User: The target is archaeal 50S ribosomal protein L6: MEKRIALPEGFEAEVKNSTIMLRYGGKEEKKSFRTKNVEIEVEDSAVVVKGVNEKRKTNAIVNTIAKHIRNLIEGLSRGYEYKMRIIHSHFPMNVQVSGKEVIITNFTGEKKPRKAKIIGENTTVQVKGKDVIIRGTNKEHVGQTAANIELATRVKRKDLRIFQDGIYLVERGLVEHEQK
The starting design is a 76-residue minibinder: GEEEEEEARLRKEVRALGKYLFRLFVRVGADEEMKKLYREAKEEMDKAKNDEEALKILQKYYKKVIEELEKLEAQQ

In silico complex, binder last:
């Protein structure tokens, strides 16, 4: 199986040691693929992903790698934006960004802060009222950052209530161009 | 027995409606009335003594949430 992923204008791509590196707009992302059954090349403004055979497992890996490359291209060109929502009942939680951490205070009245790591150099978090906006060029990093924030406010009791205060993902998407 | 099966069925019903209602609260959490309804619903659910009482609470707040959603749509 062979997949060709077109590189939009202004993209640079490089493959070395089973790692693809993509650059656009002064930013770069890389992804390593640790398989010997798939070859990745840069050819005429495209990334070519080719399996060494037509086995079902090999074809599935080719599709997965192609998807990761398309996600990197989309992230570098437009950017990923996930929206999370702060849900609280009695104790308004405070959410702040400090360096590469999201710090959550007053969760259910707790005095000790809860913390979530921001993943990836190109990933940012902005708190806007009751929403927490995560932006970045790498979908996996934006997704992991969202997961870290959601898990930071998990209650660890065995008999969890159905209604739990926390910070929850409400939208996944790409950065939108706002019109005036 | 038969009573245990009824309790299991009731628990499943509470979890299903509860998860659905919680999802509505999360999706529409920007609305001030929805925030109030969530706070009130959570306080009542935390005090519920059994699944029968919990189901009545969920049905009450489901109706209130649907009414608020209809008001929000009518304002468009």
């Amino acid at each position: 199986m062979e997949k060709r992923i077109a590189l939009p204008e202004g993209f640079e791509a490089e493959v070395k040691n089973s790692t693809i590196m993509l650059r656009y707009g002064g930013k770069e992302e890389k992804k390593s693929f640790r398989t010997k059954n798939v070859e990745i090349e840069v050819e005429d403004s495209a990334v070519v992903v080719k399996g060494v055979n037509e086995k079902r497992k090999t074809n599935a890996i080719v599709n997965t790698i192609a998807k990761h490359i398309r996600n990197l291209i989309e992230g570098l060109s437009r950017g990923y934006e996930y929206k999370m929502r702060i849900i609280h009942s009695h104790f308004p939680m405070n959410v702040q960004v400090s360096g590469k951490e999201v710090i959550i205070t007053n969760f259910t009245g707790e005095k000790k802060p809860r913390k979530a790591k921001i993943i990836g150099e190109n990933t940012t978090v902005q708190v806007k009222g009751k929403d927490v906006i995560i932006r970045g060029t790498n979908k996996e990093h934006v997704g992991q950052t969202a997961a870290n924030i959601e898990l930071a406010t998990r209650v660890k009791r065995k008999d969890l209530r159905i209604f739990q205060d926390g910070i929850y993902l409400v939208e996944r998407g790409l950065v939108e161009h706002e019109q005036k | 027995g038969e009573e245990e099966e009824e309790e299991a069925r009731l628990r499943k019903e509470v979890r299903a409606l509860g998860k659905y209602l919680f999802r509505l609260f999360v999706r529409v959490g920007a609305d001030e009335e929805m925030k109030k309804l969530y706070r009130e619903a959570k306080e009542e659910m935390d005090k519920a003594k059994n699944d029968e009482e919990a189901l009545k609470i969920l049905q009450k707040y489901y109706k209130k949430v649907i009414e608020e959603l209809e008001k929000l749509e009518a304002q468009q």
Where do they meet?

Advisor: The binder's three helices cover a site that includes target strand residues Arg85, Ile87 and Tyr168, and loops carrying His88 to His90, Lys130, and Arg161 to Asp165. Every residue numbered above 76 is the target's. All structures and binding outcomes here are computed predictions, not measurements.

User: Does A30L improve affinity over the starting design?

Advisor: Ala30, in a binder loop, only grazes target Arg85 and Lys130. Yes, predicted affinity is better. Leucine rests against Ile87 and makes a backbone hydrogen bond to Lys130, probably burying nonpolar surface that alanine cannot reach. A30L is kept.

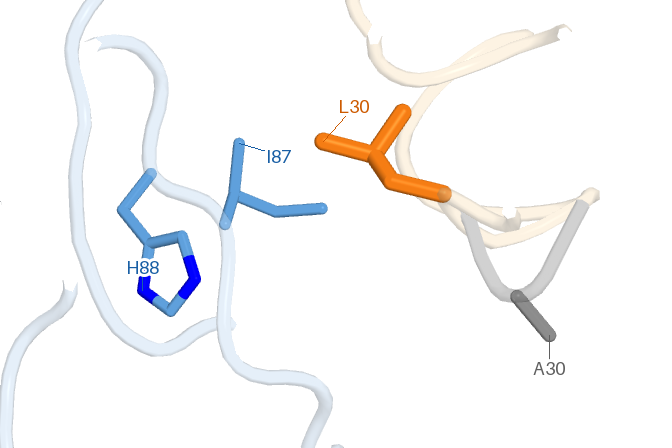
A30L near target Ile87 and His88, with the old binder overlaid on the new pose: old side chain gray, new orange, target residues blue. The close-ups each come from a single predicted structure, whose polar contacts are dashed; a bond that most other predictions lack is treated as absent in the text.

User: Verdict on F22H+R39L?

Advisor: Phe22 in helix 1 touches target Phe163, Gln164 and Tyr168; Arg39 in helix 2 touches Ser89 and His90. The pair is predicted to be highly detrimental. His22 keeps both aromatic neighbours and hydrogen-bonds to Gln164's backbone, while Leu39 loses His90. Either mutation could be responsible.

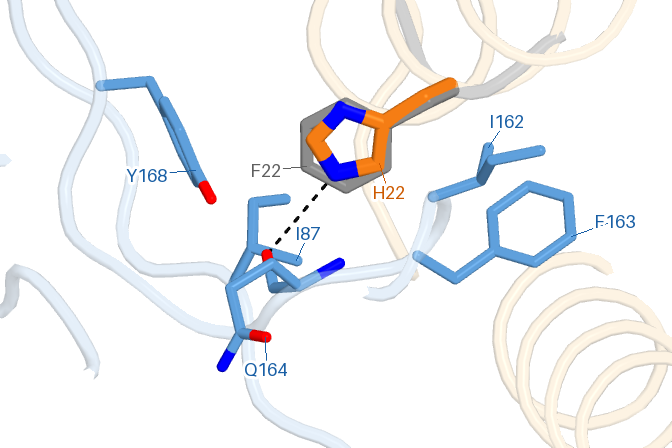
F22H beside target Phe163, Gln164 and Tyr168.

User: Tighter or looser after V26L+E43Y?

Advisor: Val26 in helix 1 contacts target Ile87 and Tyr168, with a backbone hydrogen bond to Arg85; Glu43 in helix 2 hydrogen-bonds to His90. Looser, as modelled. Leu26 adds packing against Arg85 and Val170, but Tyr43 finds no stable partner. Losing the His90 bond or crowding position 26 may be the cost.

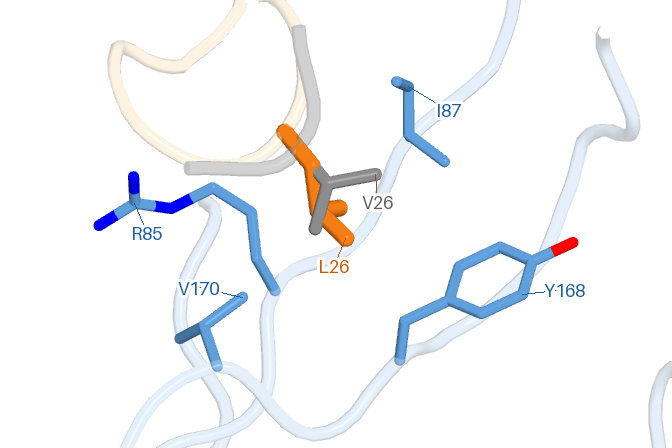
V26L among target Arg85, Ile87, Tyr168 and Val170.

User: Does L30E make this a weaker binder?

Advisor: Leu30 lies against target Ile87 and bonds to Lys130. Yes, it is predicted to be much weaker. Glutamate touches Lys130 but leaves Ile87 and sits near Asp131, apparently trading hydrophobic packing for charge repulsion.

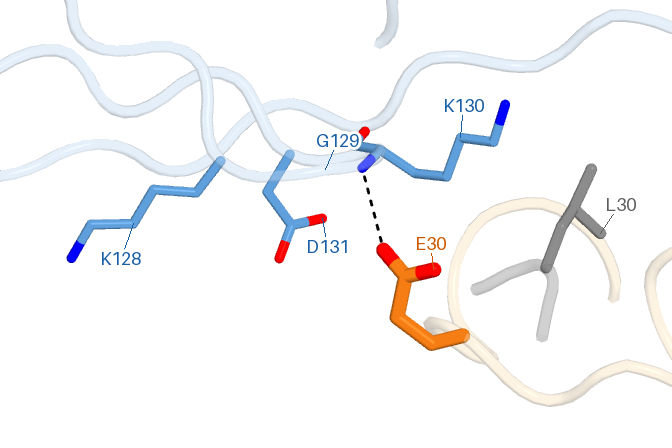
L30E near target Lys130 and Asp131, with the old binder overlaid on the new pose.

User: Is G18E+A41M a gain, a loss or neutral?

Advisor: Gly18 in helix 1 brushes target Ile162 and Phe163; Ala41 in helix 2 contacts Phe163. A large predicted loss, with no reliable binding pose. Bigger side chains may fill the space Phe163 needs, though neither mutation is tested alone.

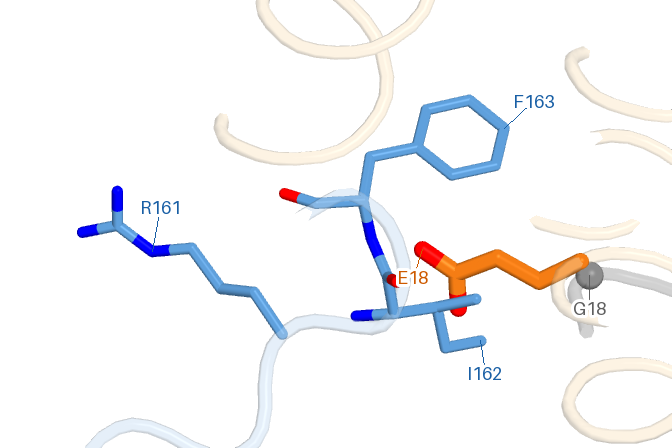
G18E near target Arg161, Ile162 and Phe163, with the variant overlaid on the earlier pose.

User: Would F22L leave binding unaffected?

Advisor: Phe22 spans target Phe163, Gln164 and Tyr168. No, binding is expected to drop. Leucine retains only Tyr168, and binder Asp46 loses its salt bridge to Arg161. Hydrophobicity seems insufficient without the reach to meet Phe163.

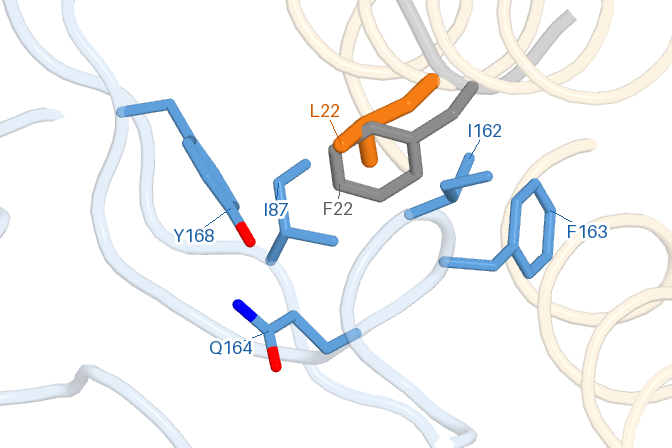
F22L beside target Phe163, Gln164 and Tyr168.

User: Does F22Y+D46F give better affinity than the best design so far?

Advisor: Phe22 meets both target rings, and Asp46 in helix 2 pairs with Arg161. No, predicted affinity is far poorer, and the pose is uncertain. Burying tyrosine's hydroxyl or removing aspartate's charge could explain it.

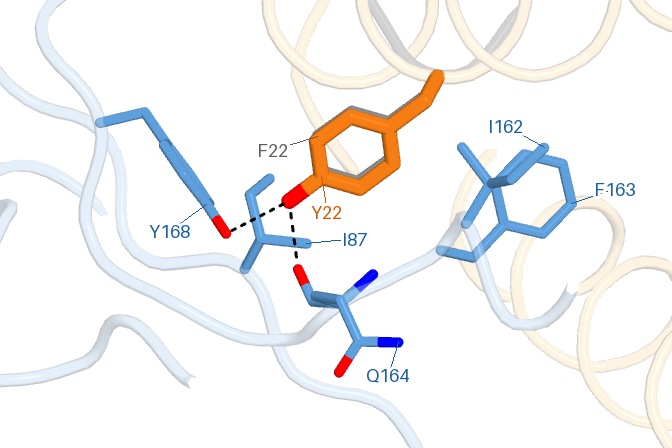
F22Y beside target Phe163, Gln164 and Tyr168.

User: What is the verdict on L30F?

Advisor: Leu30 engages target Ile87 and Lys130. Detrimental, by prediction. Phenylalanine still touches Ile87, but the backbone bond to Lys130 disappears, perhaps because the bulkier ring displaces the loop.

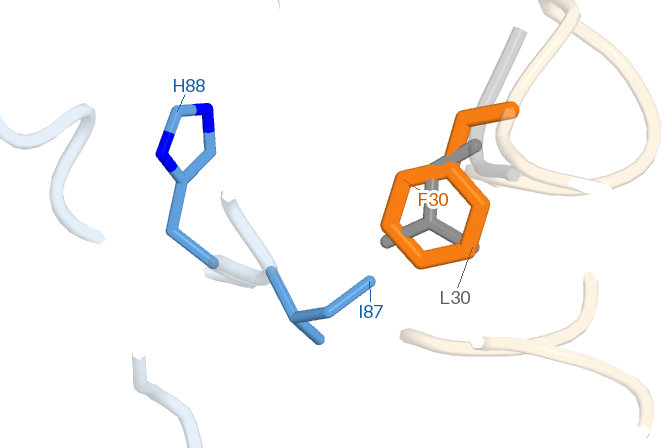
L30F near target Ile87 and His88.

User: Is binding tighter or looser with L58K?

Advisor: Leu58 reaches target Phe163 from helix 3. Computed binding is looser. Lysine only skims Leu160 and Arg161, and binder Asp46 loses its salt bridge, although Lys42 gains one with Asp165. A charge probably suits the nonpolar surroundings of Phe163 poorly.

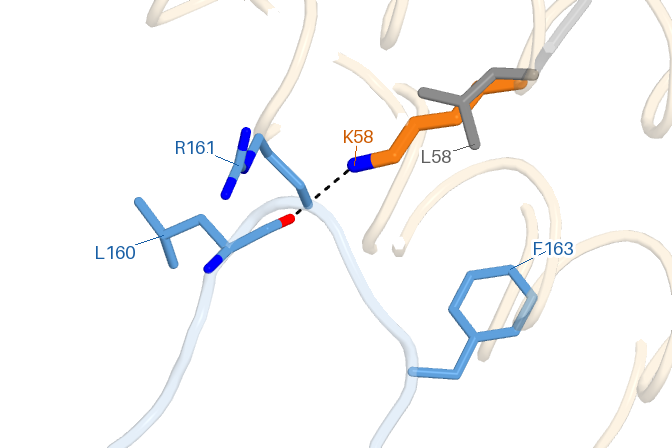
L58K near target Leu160, Arg161 and Phe163.

User: Would F22N weaken the binder?

Advisor: Phe22 lies against target Phe163, Gln164 and Tyr168. Yes, greatly, in the prediction, and no dependable pose emerges. Asparagine is likely too short and polar to bridge the two rings.

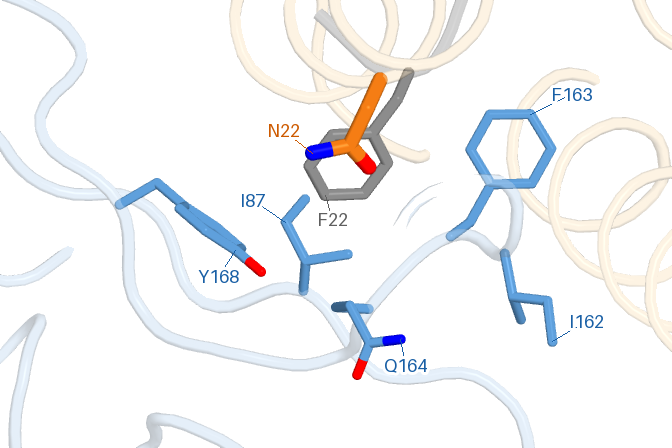
F22N beside target Phe163, Gln164 and Tyr168.

User: Label F22M as gain, loss or neutral.

Advisor: Phe22 has those same three partners. Neutral, as computed. Methionine gives up Gln164 but holds Phe163 and Tyr168, suggesting that a long, flexible, nonpolar chain can replace the ring. The best design so far still carries only A30L.

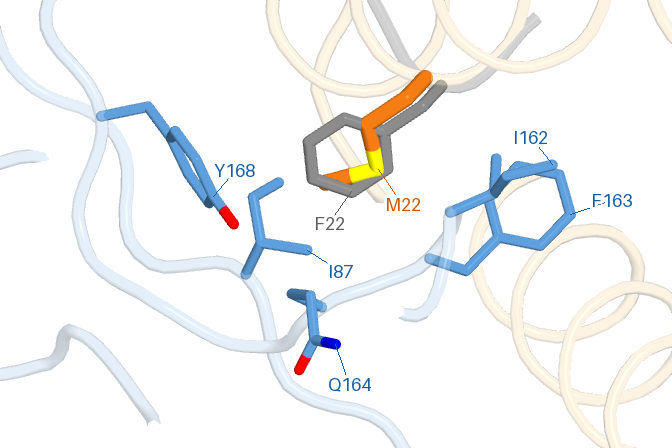
F22M beside target Phe163, Gln164 and Tyr168.

User: Is it true that Y38L leaves binding unchanged?

Advisor: Tyr38 in helix 2 contacts target Ile87, His88, Ser89 and Phe163, and hydrogen-bonds to Asp165. No, predicted binding falls sharply, and the binder cannot be placed reliably. Leucine lacks the broad ring and the hydroxyl, and both may matter.

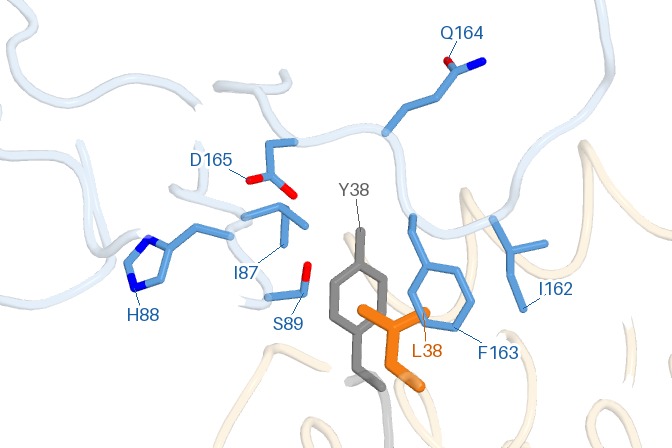
Y38L among target Ile87, His88, Ser89, Phe163 and Asp165.

User: Does M45S improve affinity over the best design so far?

Advisor: Met45 in helix 2 touches target Phe163. Yes, modelled affinity is better. Serine keeps that contact, while binder Lys42 gains a hydrogen bond to Phe163's backbone, Phe25 meets Phe163, and Leu58 reaches Ile162. The smaller side chain may let this target loop settle closer. M45S joins A30L.

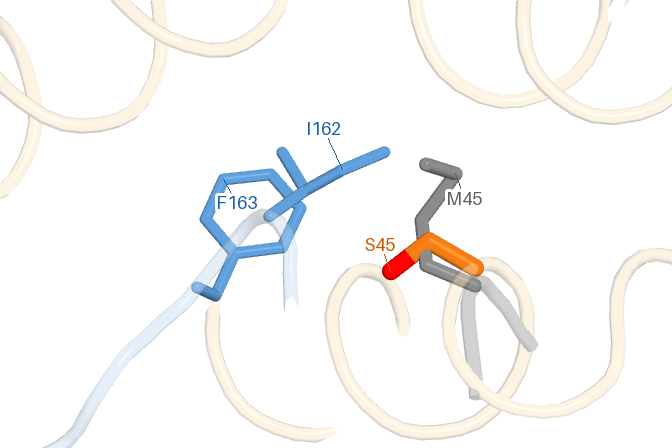
M45S near target Ile162 and Phe163.

User: Your verdict on L21M+Y38F?

Advisor: Leu21 in helix 1 touches target Phe163, as does Tyr38, which also bonds to Asp165. Strongly detrimental in the prediction, with no trustworthy pose. The missing hydroxyl is a plausible cause, but its effect cannot be separated from that of L21M.

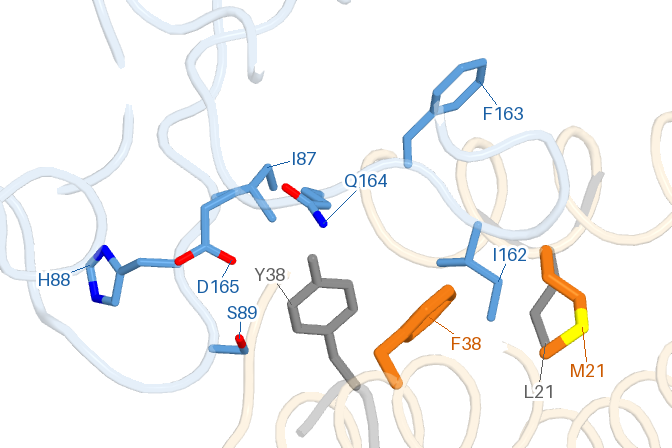
Y38F and L21M near target Ile87, Phe163 and Asp165.

User: Tighter or looser binding after S45G?

Advisor: Ser45 sits against target Phe163. Predicted binding is far looser. Glycine makes no lasting contact, and binder Lys42 loses its bond to Phe163's backbone. Having no side chain probably leaves a gap, and glycine may also destabilize the helix.

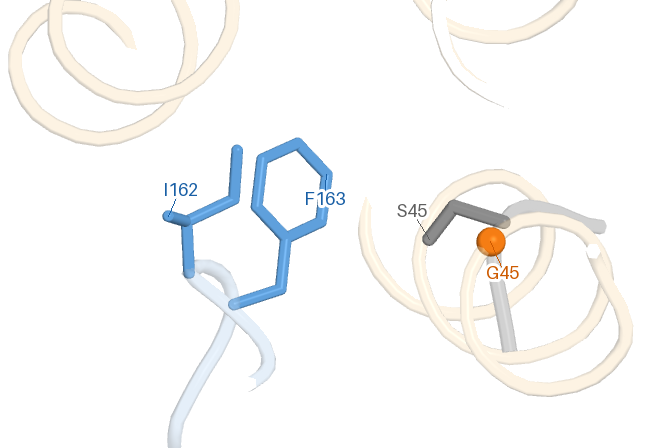
S45G near target Ile162 and Phe163.

User: Is the binder weaker with L21H?

Advisor: Leu21 borders target Phe163. Yes, it is expected to be far weaker, and its pose is unresolved. A polar histidine likely disrupts the hydrophobic lining around that ring.

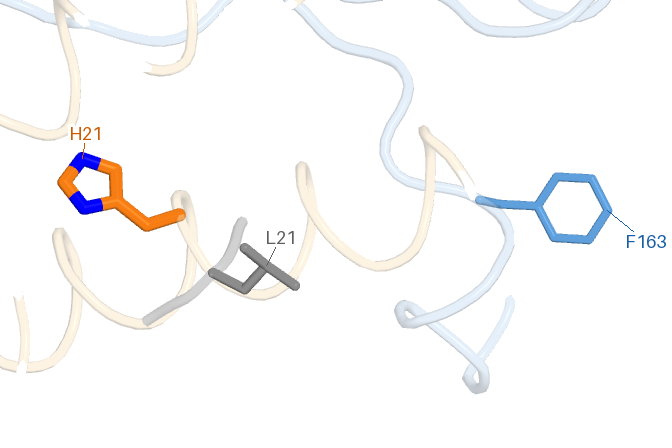
L21H beside target Phe163.

User: Would binding be unaffected by F22M+E43D?

Advisor: Phe22 touches target Phe163, Gln164 and Tyr168, while Glu43 now has no consistent partner. No, predicted binding rises. Met22 holds both rings, Asp43 touches and hydrogen-bonds to His90, and binder Tyr38 adds bonds to the backbones of Gln164 and Asp165. The shorter acid may suit His90, but F22M was neutral only in a design without M45S, so the credit remains uncertain. Both are kept.

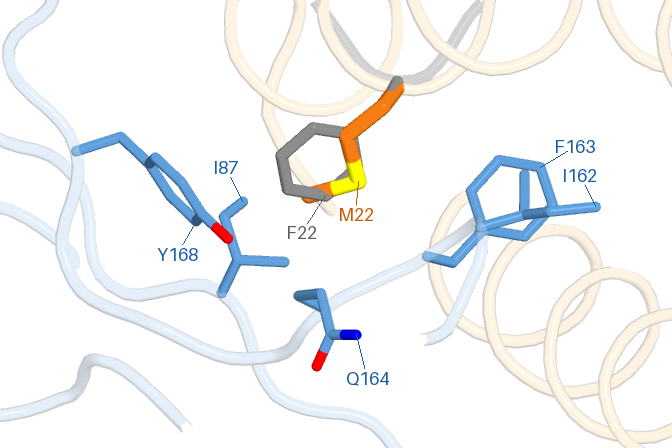
F22M, made alongside E43D, near target Phe163, Gln164 and Tyr168.

User: Which design is best overall?

Advisor: The one with F22M+A30L+E43D+M45S, which has a confidently modelled interface and far better predicted binding than the start: GEEEEEEARLRKEVRALGKYLMRLFVRVGLDEEMKKLYREAKDESDKAKNDEEALKILQKYYKKVIEELEKLEAQQ

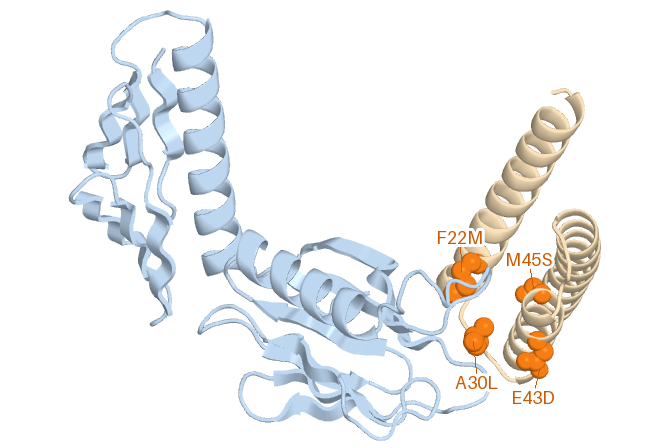
The final complex, with the target pale blue, the binder pale orange and the mutated side chains as orange spheres.

User: What does this target want from a binder?

Advisor: The predictions favor a largely nonpolar pocket around target Phe163, lined by binder Leu21, Phe25 and Leu58, with phenylalanine or methionine at 22 also reaching Tyr168. Binder Val26 and Leu30 cover Ile87, and Tyr38 combines broad packing with a hydrogen bond to Asp165. Serine does best of the residues tried at 45, and small residues seem preferable at 18 and 41. Around the edge, binder Lys42 bonds to Phe163's backbone, Asp43 to His90 and Asp46 to Arg161.

They disfavor histidine at 21, leucine or asparagine at 22, an acid or bulky ring at 30, replacing Tyr38, glycine at 45 and lysine at 58.